# Designing a helical minibinder against ClpP

The site on the ClpP protease subunit from Polynucleobacter poses a mixed chemical problem: aromatic and aliphatic side chains lie among charged residues and exposed backbone. A binder must cover the nonpolar surface while satisfying the polar groups beside it.

Target sequence: MRIEGVINADTLQKIQRELLGWKNQDPIPAGLIVLLNSPGGNGEIAMQIGRLLRQKNAQAFVTGHCESACVFILAGGVVRAAKTGTVGVHAGRLTITSRDGEIIKEIDASQSLENSFKLTSFNSMVNQYLFEMGIRNGLIDVMLSYKSKQTYKLTEMEMLEFGIVGFDNEYLRKRGDLFALLPKSERINRIQLYNRTLSVPKLCSSQSNDAFIKCYESVLLGKIPL

Starting binder, 84 residues: MLSKEELEELIKELAKELKDADSPEKIEKAFELIDKAIEGKSEEEKQEFFDRLFYQAFQLKDSEVPGVGQLIILIMLSAAENAQ

The predicted pose of the binder on its target:
């Protein structure tokens, strides 16, 4: 699945349609793969997308840039990957976009009491969302900084400290429980699982979402020859 | 905790074992190197290790460090296995 360009209501509708009938697949890593290249857009829509992706145990990879609202989608992944310098936030501003993803307003809390209230309400929503996604404290503080009008690129240290890159702990624990069952089945060991996982891109990459899931399941269960 | 340089050395060693993994022994060797690196570490230390290893491996291109693409998959499997 690719999420490219401005995040808007059409983006959400497309993703909902693509996820229709999709089923999470075991084992790691060949679940729902999401490729991100987006300048941002509507923050509330991005958080809705992130929740949908979390429900599917999505693995999120930044292929270009992931800025502003895109960071909320990245946070939704149970596996999150980005290169240094590709993840950015638009400090100190609340961006309001149209349904078409055009920026119609930027809210600066320093300009009015009403703007301060709207920003506080949105930041509370974001803080709750990031907590739910297993993102550590500090990311929202960077997003709220009024020190620059330019997009702030997260450092390697910040990305690791905030946990916007790496693995979701709850997801890993669930996968660890499944691996604890593998020694009882002599048919699948670490090496066999590794080799089957490596074959999924070759055997399944031409499939649509639903057909990919069926292909992926067949490969990992040993129903398709390697 | 390993330094950045130590992680980069480990990644190169792992990728070398995996780039043309035509035998179970090379794959098993790569798993053993990770198992040794996390031996005796707390759950928090293991989490930090896998997050950092994954992040650093993802910075590299398979065209420049052959086998790093395969290593990404091995890291994901090892992280899940050791998340207990």
């Amino acid at each position: 699945m690719r999420i490219e360009g401005v995040i808007n209501a059409d983006t959400l509708q497309k993703i909902q349609r693509e996820l229709l009938g999709w089923k999470n697949q075991d084992p790691i890593p060949a679940g729902l793969i999401v490729l991100l290249n987006s300048p941002g857009g509507n923050g509330e829509i991005a958080m809705q997308i992130g929740r949908l992706l979390r429900q599917k145990n999505a693995q999120a990879f930044v292929t270009g840039h992931c800025e502003s609202a895109c960071v909320f989608i990245l946070a939704g992944g149970v596996v999150r990957a980005a290169k240094t310098g590709t993840v950015g936030v638009h400090a100190g501003r609340l961006t309001i976009t149209s349904r078409d993803g055009e920026i119609i307003k930027e809210i600066d809390a320093s300009q009015s009491l009403e703007n301060s209230f709207k920003l506080t309400s949105f930041n509370s929503m974001v803080n709750q969302y990031l907590f739910e996604m297993g993102i550590r404290n500090g990311l929202i503080d960077v997003m709220l900084s009024y020190k620059s009008k330019q997009t702030y690129k997260l450092t390697e240290m910040e990305m690791l400290e905030f946990g916007i890159v790496g693995f979701d702990n709850e997801y890993l624990r669930k996968r660890g429980d499944l691996f604890a069952l593998l020694p009882k089945s002599e048919r699948i060991n670490r090496i066999q699982l590794y080799n089957r996982t490596l074959s999924v891109p070759k055997l399944c990459s031409s499939q649509s979402n639903d057909a990919f899931i069926k292909c992926y399941e067949s490969v990992l269960l040993g129903k398709i020859p390697l | 905790m390993l330094s950045k340089e130590e992680l980069e050395e480990l990644i190169k060693e792992l990728a070398k074992e995996l780039k043309d993994a035509d035998s179970p022994e090379k794959i098993e060797k790569a798993f053993e190197l990770i198992d040794k690196a996390i031996e005796g570490k707390s759950e928090e230390e293991k989490q930090e290790f896998f997050d950092r290893l994954f992040y650093q491996a993802f910075q590299l291109k398979d065209s420049e460090v052959p086998g790093v693409g395969q290593l990404i998959i091995l890291i994901m499997l090892s992280a899940a296995e050791n998340a207990q």

All structures and binding outcomes here are computed, not measured. Replacements always refer to the binder, and each mutant is compared with the baseline, the best design so far.

## 1. I27G

Ile27, in the binder's second helix, rests against target Ile191 and Tyr194. Against the target, the I27G form is predicted to perform worse than the baseline and is dropped. Glycine only grazes Tyr194. Lost nonpolar contact and glycine's poor helix propensity probably outweigh a new salt bridge from binder Asp62 to target Lys83.

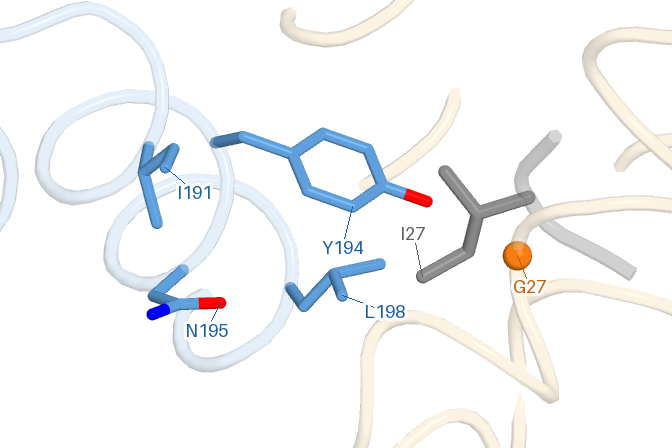
I27G near target Ile191 and Tyr194, with the old side chain gray, the new one orange and target residues blue. Each close-up shows one of several predicted models, with close polar atoms joined by dashes; a bond that most other predictions lack is treated as absent in the text.

## 2. D51N, Y55F, I75V

In the binder's third helix, Asp51 hydrogen-bonds to the target's Phe167 backbone, while Tyr55 bonds to target Thr84 and lies against Glu156, Met159, Leu160 and Val165. Binder Ile75 touches target Phe167. This variant gains predicted affinity and becomes the baseline.

Only the Thr84 bond disappears from these contacts. A plain phenyl ring may suit the largely nonpolar patch, and neutral asparagine may be easier to bury than aspartate, but neither is tested alone.

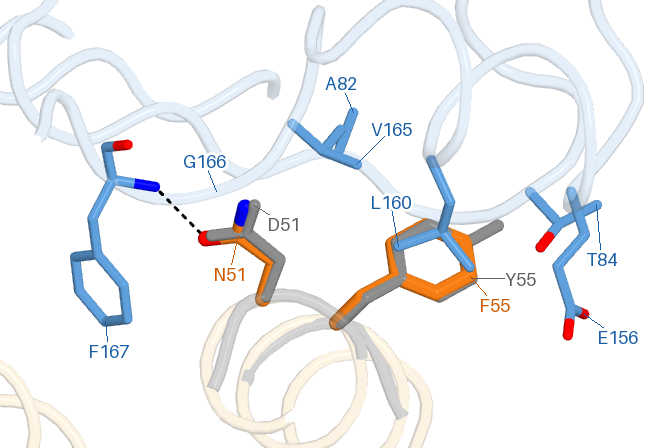
Y55F and D51N near target Thr84, Leu160, Val165 and Phe167.

## 3. L18P, F31Y, F54W, Q84W

Binder Leu18 and Gln84 brush target Tyr194 and Arg173, respectively. Binder Phe31 covers target Arg190 and Tyr194, and Phe54 meets Val79, Ala81 and Phe167. The predicted change in binding is a large decrease, so the baseline stays.

Trp54 adds a hydrogen bond to the target's Arg80 backbone, but Tyr31 leaves Tyr194, and binder Lys4 and Gln56 lose target Glu156. Proline may distort the first helix, though the cause is not isolated.

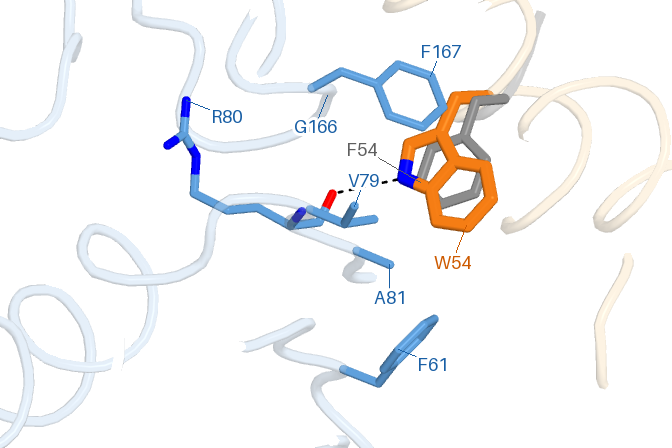
F54W near target Phe61, Val79, Arg80, Ala81 and Phe167.

## 4. D35S, E43F, F55Y, Q59D

Binder Asp35 forms a salt bridge with target Arg190, Glu43 has no steady partner, Phe55 covers the target's Leu160 patch, and Gln59 bonds to the backbone of target Ala82 and Thr84. Should these replacements be adopted, the target is expected to be held far more weakly, so they are dropped.

Phe43 reaches target Asn169 and Arg173, and Tyr55 regains Thr84, but the salt bridge and the Ala82 bond vanish. Those losses may contribute, as may placing aspartate's charge against the loop.

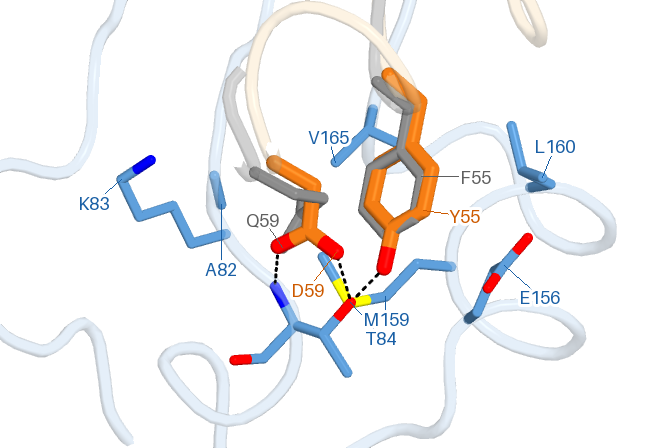
F55Y and Q59D near target Ala82, Lys83, Thr84 and Leu160.

## 5. L18I, F55Y, Q59F, E81A

Binder Leu18 skims target Tyr194, Phe55 covers the Leu160 patch, Gln59 bonds to the Ala82–Thr84 loop, and Glu81 pairs with Arg190. This form is predicted to perform far worse than the baseline, which stands. Its placement on the target is too uncertain to read contacts from. Removing polar partners for both the loop and Arg190 is one possible cause.

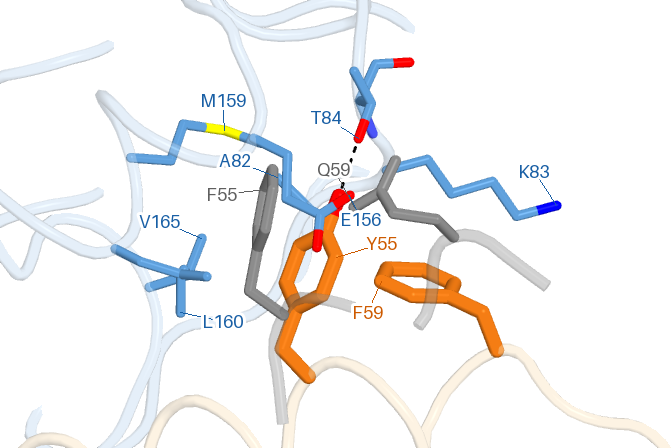
F55Y and Q59F near target Ala82, Lys83, Thr84 and Leu160.

## 6. Q59N

Binder Gln59 bonds to the backbone of target Ala82 and Thr84 and leans on Lys83. The Q59N variant roughly keeps its predicted affinity and is not adopted. The shorter amide loses Ala82 but bonds to both the backbone and side chain of Thr84. The Ala82 bond therefore seems dispensable when a neutral amide still engages the loop.

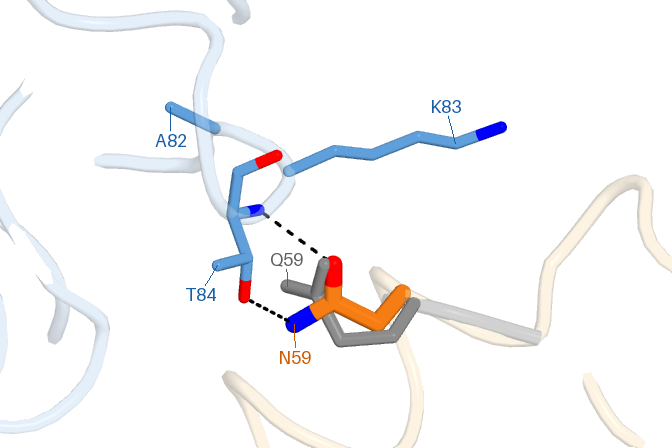
Q59N beside target Ala82, Lys83 and Thr84.

## 7. Q70E, M76Q, A80I, E81Y

Along the binder's fourth helix, Gln70 touches target Leu198, Met76 meets Val79, Phe167 and Arg175, Ala80 touches Arg175, and Glu81 pairs with Arg190. Computed binding increases, and this mutant becomes the baseline.

Glu70 keeps Leu198, Gln76 keeps only Phe167, and Ile80 reaches target Phe179. Tyr81 lies along Arg190 and bonds to the backbone of target Ile188 and Arg190, while binder Glu28 picks up a salt bridge to that arginine. This fuller engagement may help, but the credit cannot be divided.

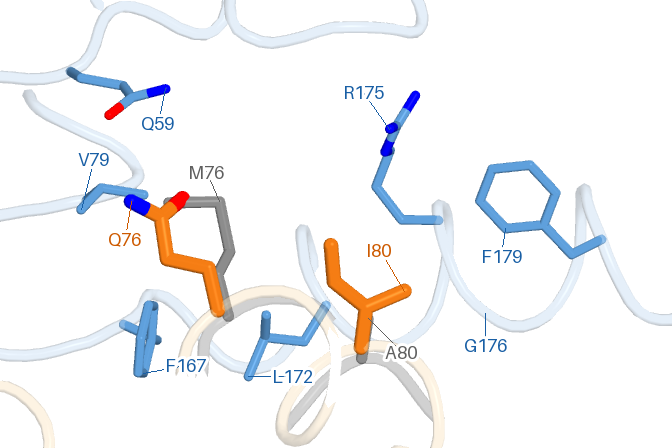
M76Q and A80I near target Val79, Phe167, Arg175 and Phe179.

## 8. Q76N

Binder Gln76 lies against target Phe167. With Q76N, the model expects the target to be held more weakly, so glutamine stays. Asn76 still touches Phe167, leaving no lost partner to explain the result. Its shorter side chain may cover the ring less well, and asparagine is less favorable in helices.

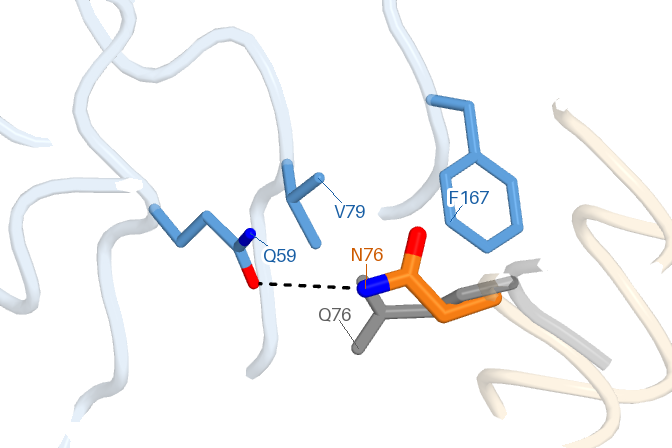
Q76N near target Gln59, Val79 and Phe167.

## 9. D35Y, Q76F, Y81E, A83I

Binder Asp35 and Tyr81 engage target Arg190, while Gln76 touches Phe167 and Ala83 touches Leu172. This form is predicted to perform far worse than the baseline and is discarded.

Phe76 adds target Tyr171, and Ile83 keeps Leu172. However, Tyr35 finds no steady partner, and Glu81 trades tyrosine's backbone bonds for a salt bridge. Poorer engagement around Arg190 is a plausible cause.

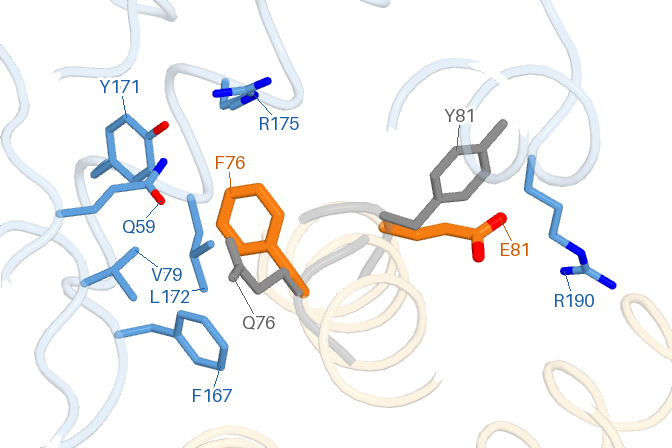
Q76F and Y81E near target Phe167, Tyr171 and Arg190.

## 10. E28P, F54L, F58D

Binder Glu28 pairs with target Arg190, Phe54 spans Val79, Ala81 and Phe167, and Phe58 covers Ala81 through Lys83. The variant loses much of its predicted affinity, leaving the baseline unchanged.

Pro28 forfeits the salt bridge, and binder Leu18, Pro24 and Phe31 lose contacts nearby. Leu54 no longer reaches Val79 or Ala81, and Asp58 substitutes a charge for a ring, although it bonds to the Ala82 backbone. Helix distortion and thinner nonpolar coverage could both contribute.

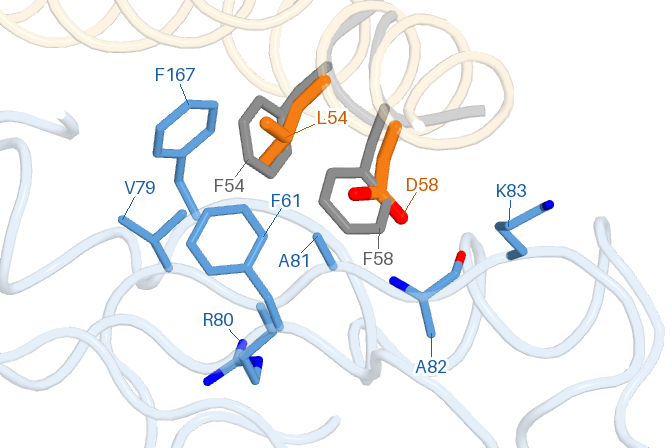
F54L and F58D near target Val79, Ala81, Ala82, Lys83 and Phe167.

## 11. N51A, Q56R, F58I, L77F

Binder Asn51 bonds to the target's Phe167 backbone and Gln56 to Glu156. Binder Phe58 covers target Ala81 through Lys83, and Leu77 meets Leu193 and Tyr194. Predicted binding is essentially unchanged, and the baseline stays.

Arg56 forms a salt bridge with Glu156, Ile58 keeps nonpolar contact, and Phe77 extends to target Phe179, Arg190 and Thr197. Meanwhile, Ala51 loses the backbone bond, and binder Pro24 and Ile27 leave target Ile191. Gains and losses may cancel.

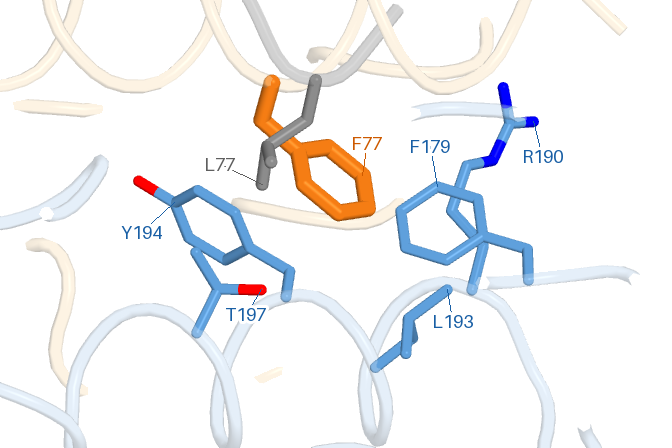
L77F among target Phe179, Arg190, Leu193, Tyr194 and Thr197.

## 12. F31Y, D35T, A83T

Binder Phe31 lies on target Arg190 and Tyr194, Asp35 pairs with Arg190, and Ala83 touches Leu172. Should these replacements be made, the predicted hold on the target weakens, so they are left out.

Neither Tyr31 nor Thr35 retains Arg190, and Thr83 only skims Leu172. Every mutant that replaces Asp35 fares worse, which suggests its charge matters, although other replacements always accompany that change.

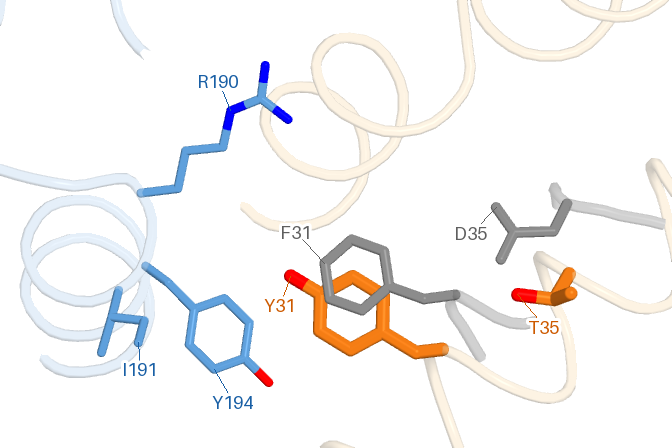
F31Y and D35T near target Arg190, Ile191 and Tyr194.

## 13. I80A

Binder Ile80 touches target Arg175 and Phe179. The I80A form is predicted to perform on a par with the baseline, and isoleucine is kept. Alanine retains only Arg175, so the Phe179 contact appears to add little. The gain in mutant 7 probably owes more to its other replacements.

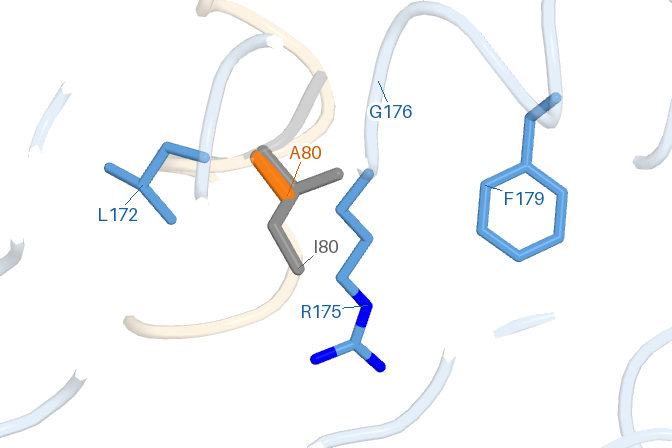
I80A near target Arg175 and Phe179.

## 14. Q76Y

Binder Gln76 contacts target Phe167. The Q76Y variant has about the same modelled affinity and is not carried forward. Tyrosine keeps Phe167, adds target Val79, and hydrogen-bonds to target Gln59 and Tyr171. The cost of stripping water from these polar groups may offset the new bonds. The position seems to tolerate a ring better than a shortened amide.

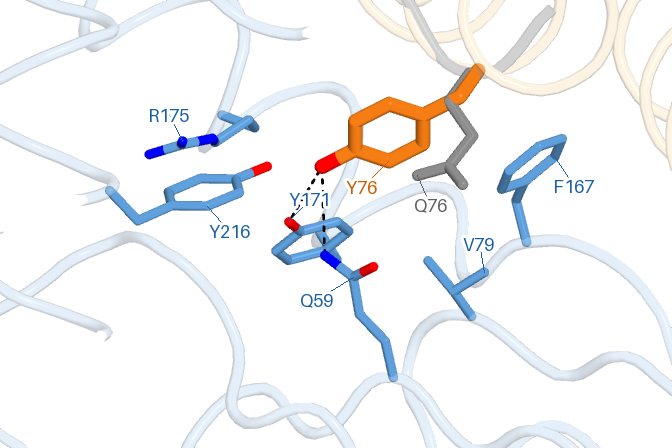
Q76Y near target Gln59, Val79, Phe167 and Tyr171.

## 15. L77A

Binder Leu77 sits against target Leu193 and Tyr194. The predicted change for L77A is an increase in binding, and it becomes the baseline.

Alanine touches only Leu193, but binder Phe31 gains target Ile191, Glu70 gains Tyr194, and Tyr81 gains Phe179. A small, helix-favoring residue may let its neighbors settle against the target. Bulk is not necessarily prohibited, since Phe77 is tolerated alongside other replacements in mutant 11.

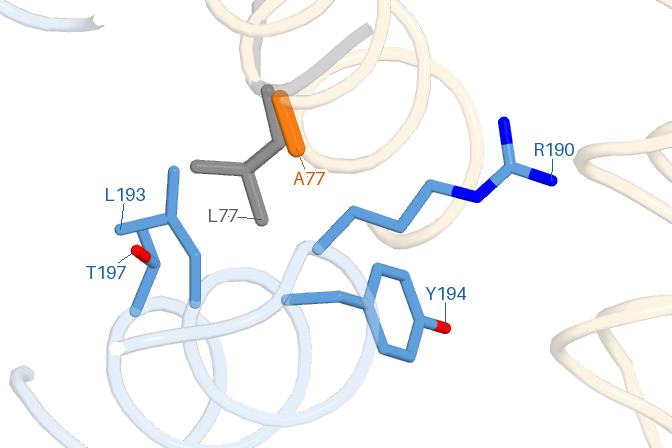
L77A near target Arg190, Leu193, Tyr194 and Thr197.

## 16. E28M, F31M, F54L

Binder Glu28 pairs with target Arg190, Phe31 spans Arg190, Ile191 and Tyr194, and Phe54 meets Val79, Ala81 and Phe167. With these replacements, the target is expected to be held more weakly, and the baseline stands.

Met31 keeps the same partners, but Met28 cannot form the salt bridge, and Leu54 again loses Val79 and Ala81. Both losses recur from mutant 10, making them likely contributors that remain unseparated.

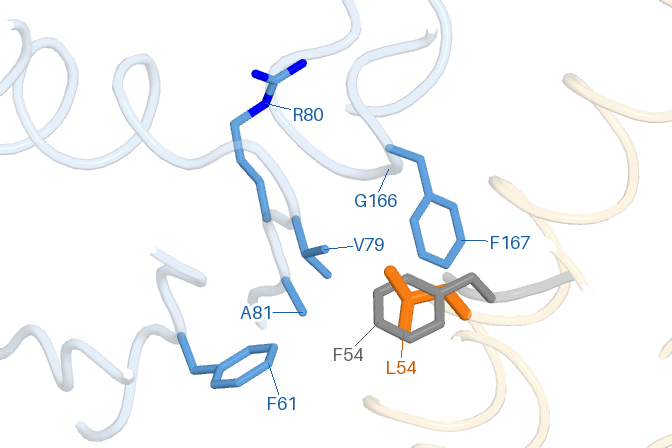
F54L near target Val79, Ala81, Gly166 and Phe167.

## What this target wants from a binder

The best design is mutant 15, carrying D51N, Y55F, Q70E, I75V, M76Q, L77A, A80I and E81Y. It is predicted to bind far better than the start, with a confidently modelled interface.

Final sequence: MLSKEELEELIKELAKELKDADSPEKIEKAFELIDKAIEGKSEEEKQEFFNRLFFQAFQLKDSEVPGVGELIILVQASAIYNAQ

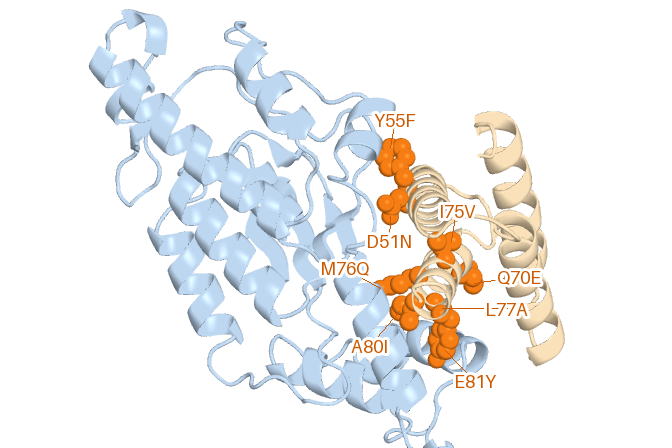
The final complex, with the target pale blue, the binder pale orange and side chains that differ from the start as orange spheres.

The predictions favor nonpolar coverage of two target regions. Binder Phe54, Phe55 and Phe58 cover the surface around target Ala81, Leu160 and Phe167, while binder Ile27 and Phe31 cover target Ile191 and Tyr194, with a small alanine nearby at binder position 77.

For polar contacts, they favor neutral amides at binder positions 51 and 59 facing target backbone, and Glu28, Asp35 and Tyr81 around target Arg190. Most of these preferences rest on grouped replacements. Single replacements show that binder position 59 accepts glutamine or asparagine, 76 glutamine or tyrosine, and 80 isoleucine or alanine.

The predictions argue against Gly27 and Asn76 and, less directly, against helical prolines, Leu54 and removing the acids at 28 and 35. Extra contacts alone do not reliably improve predicted binding.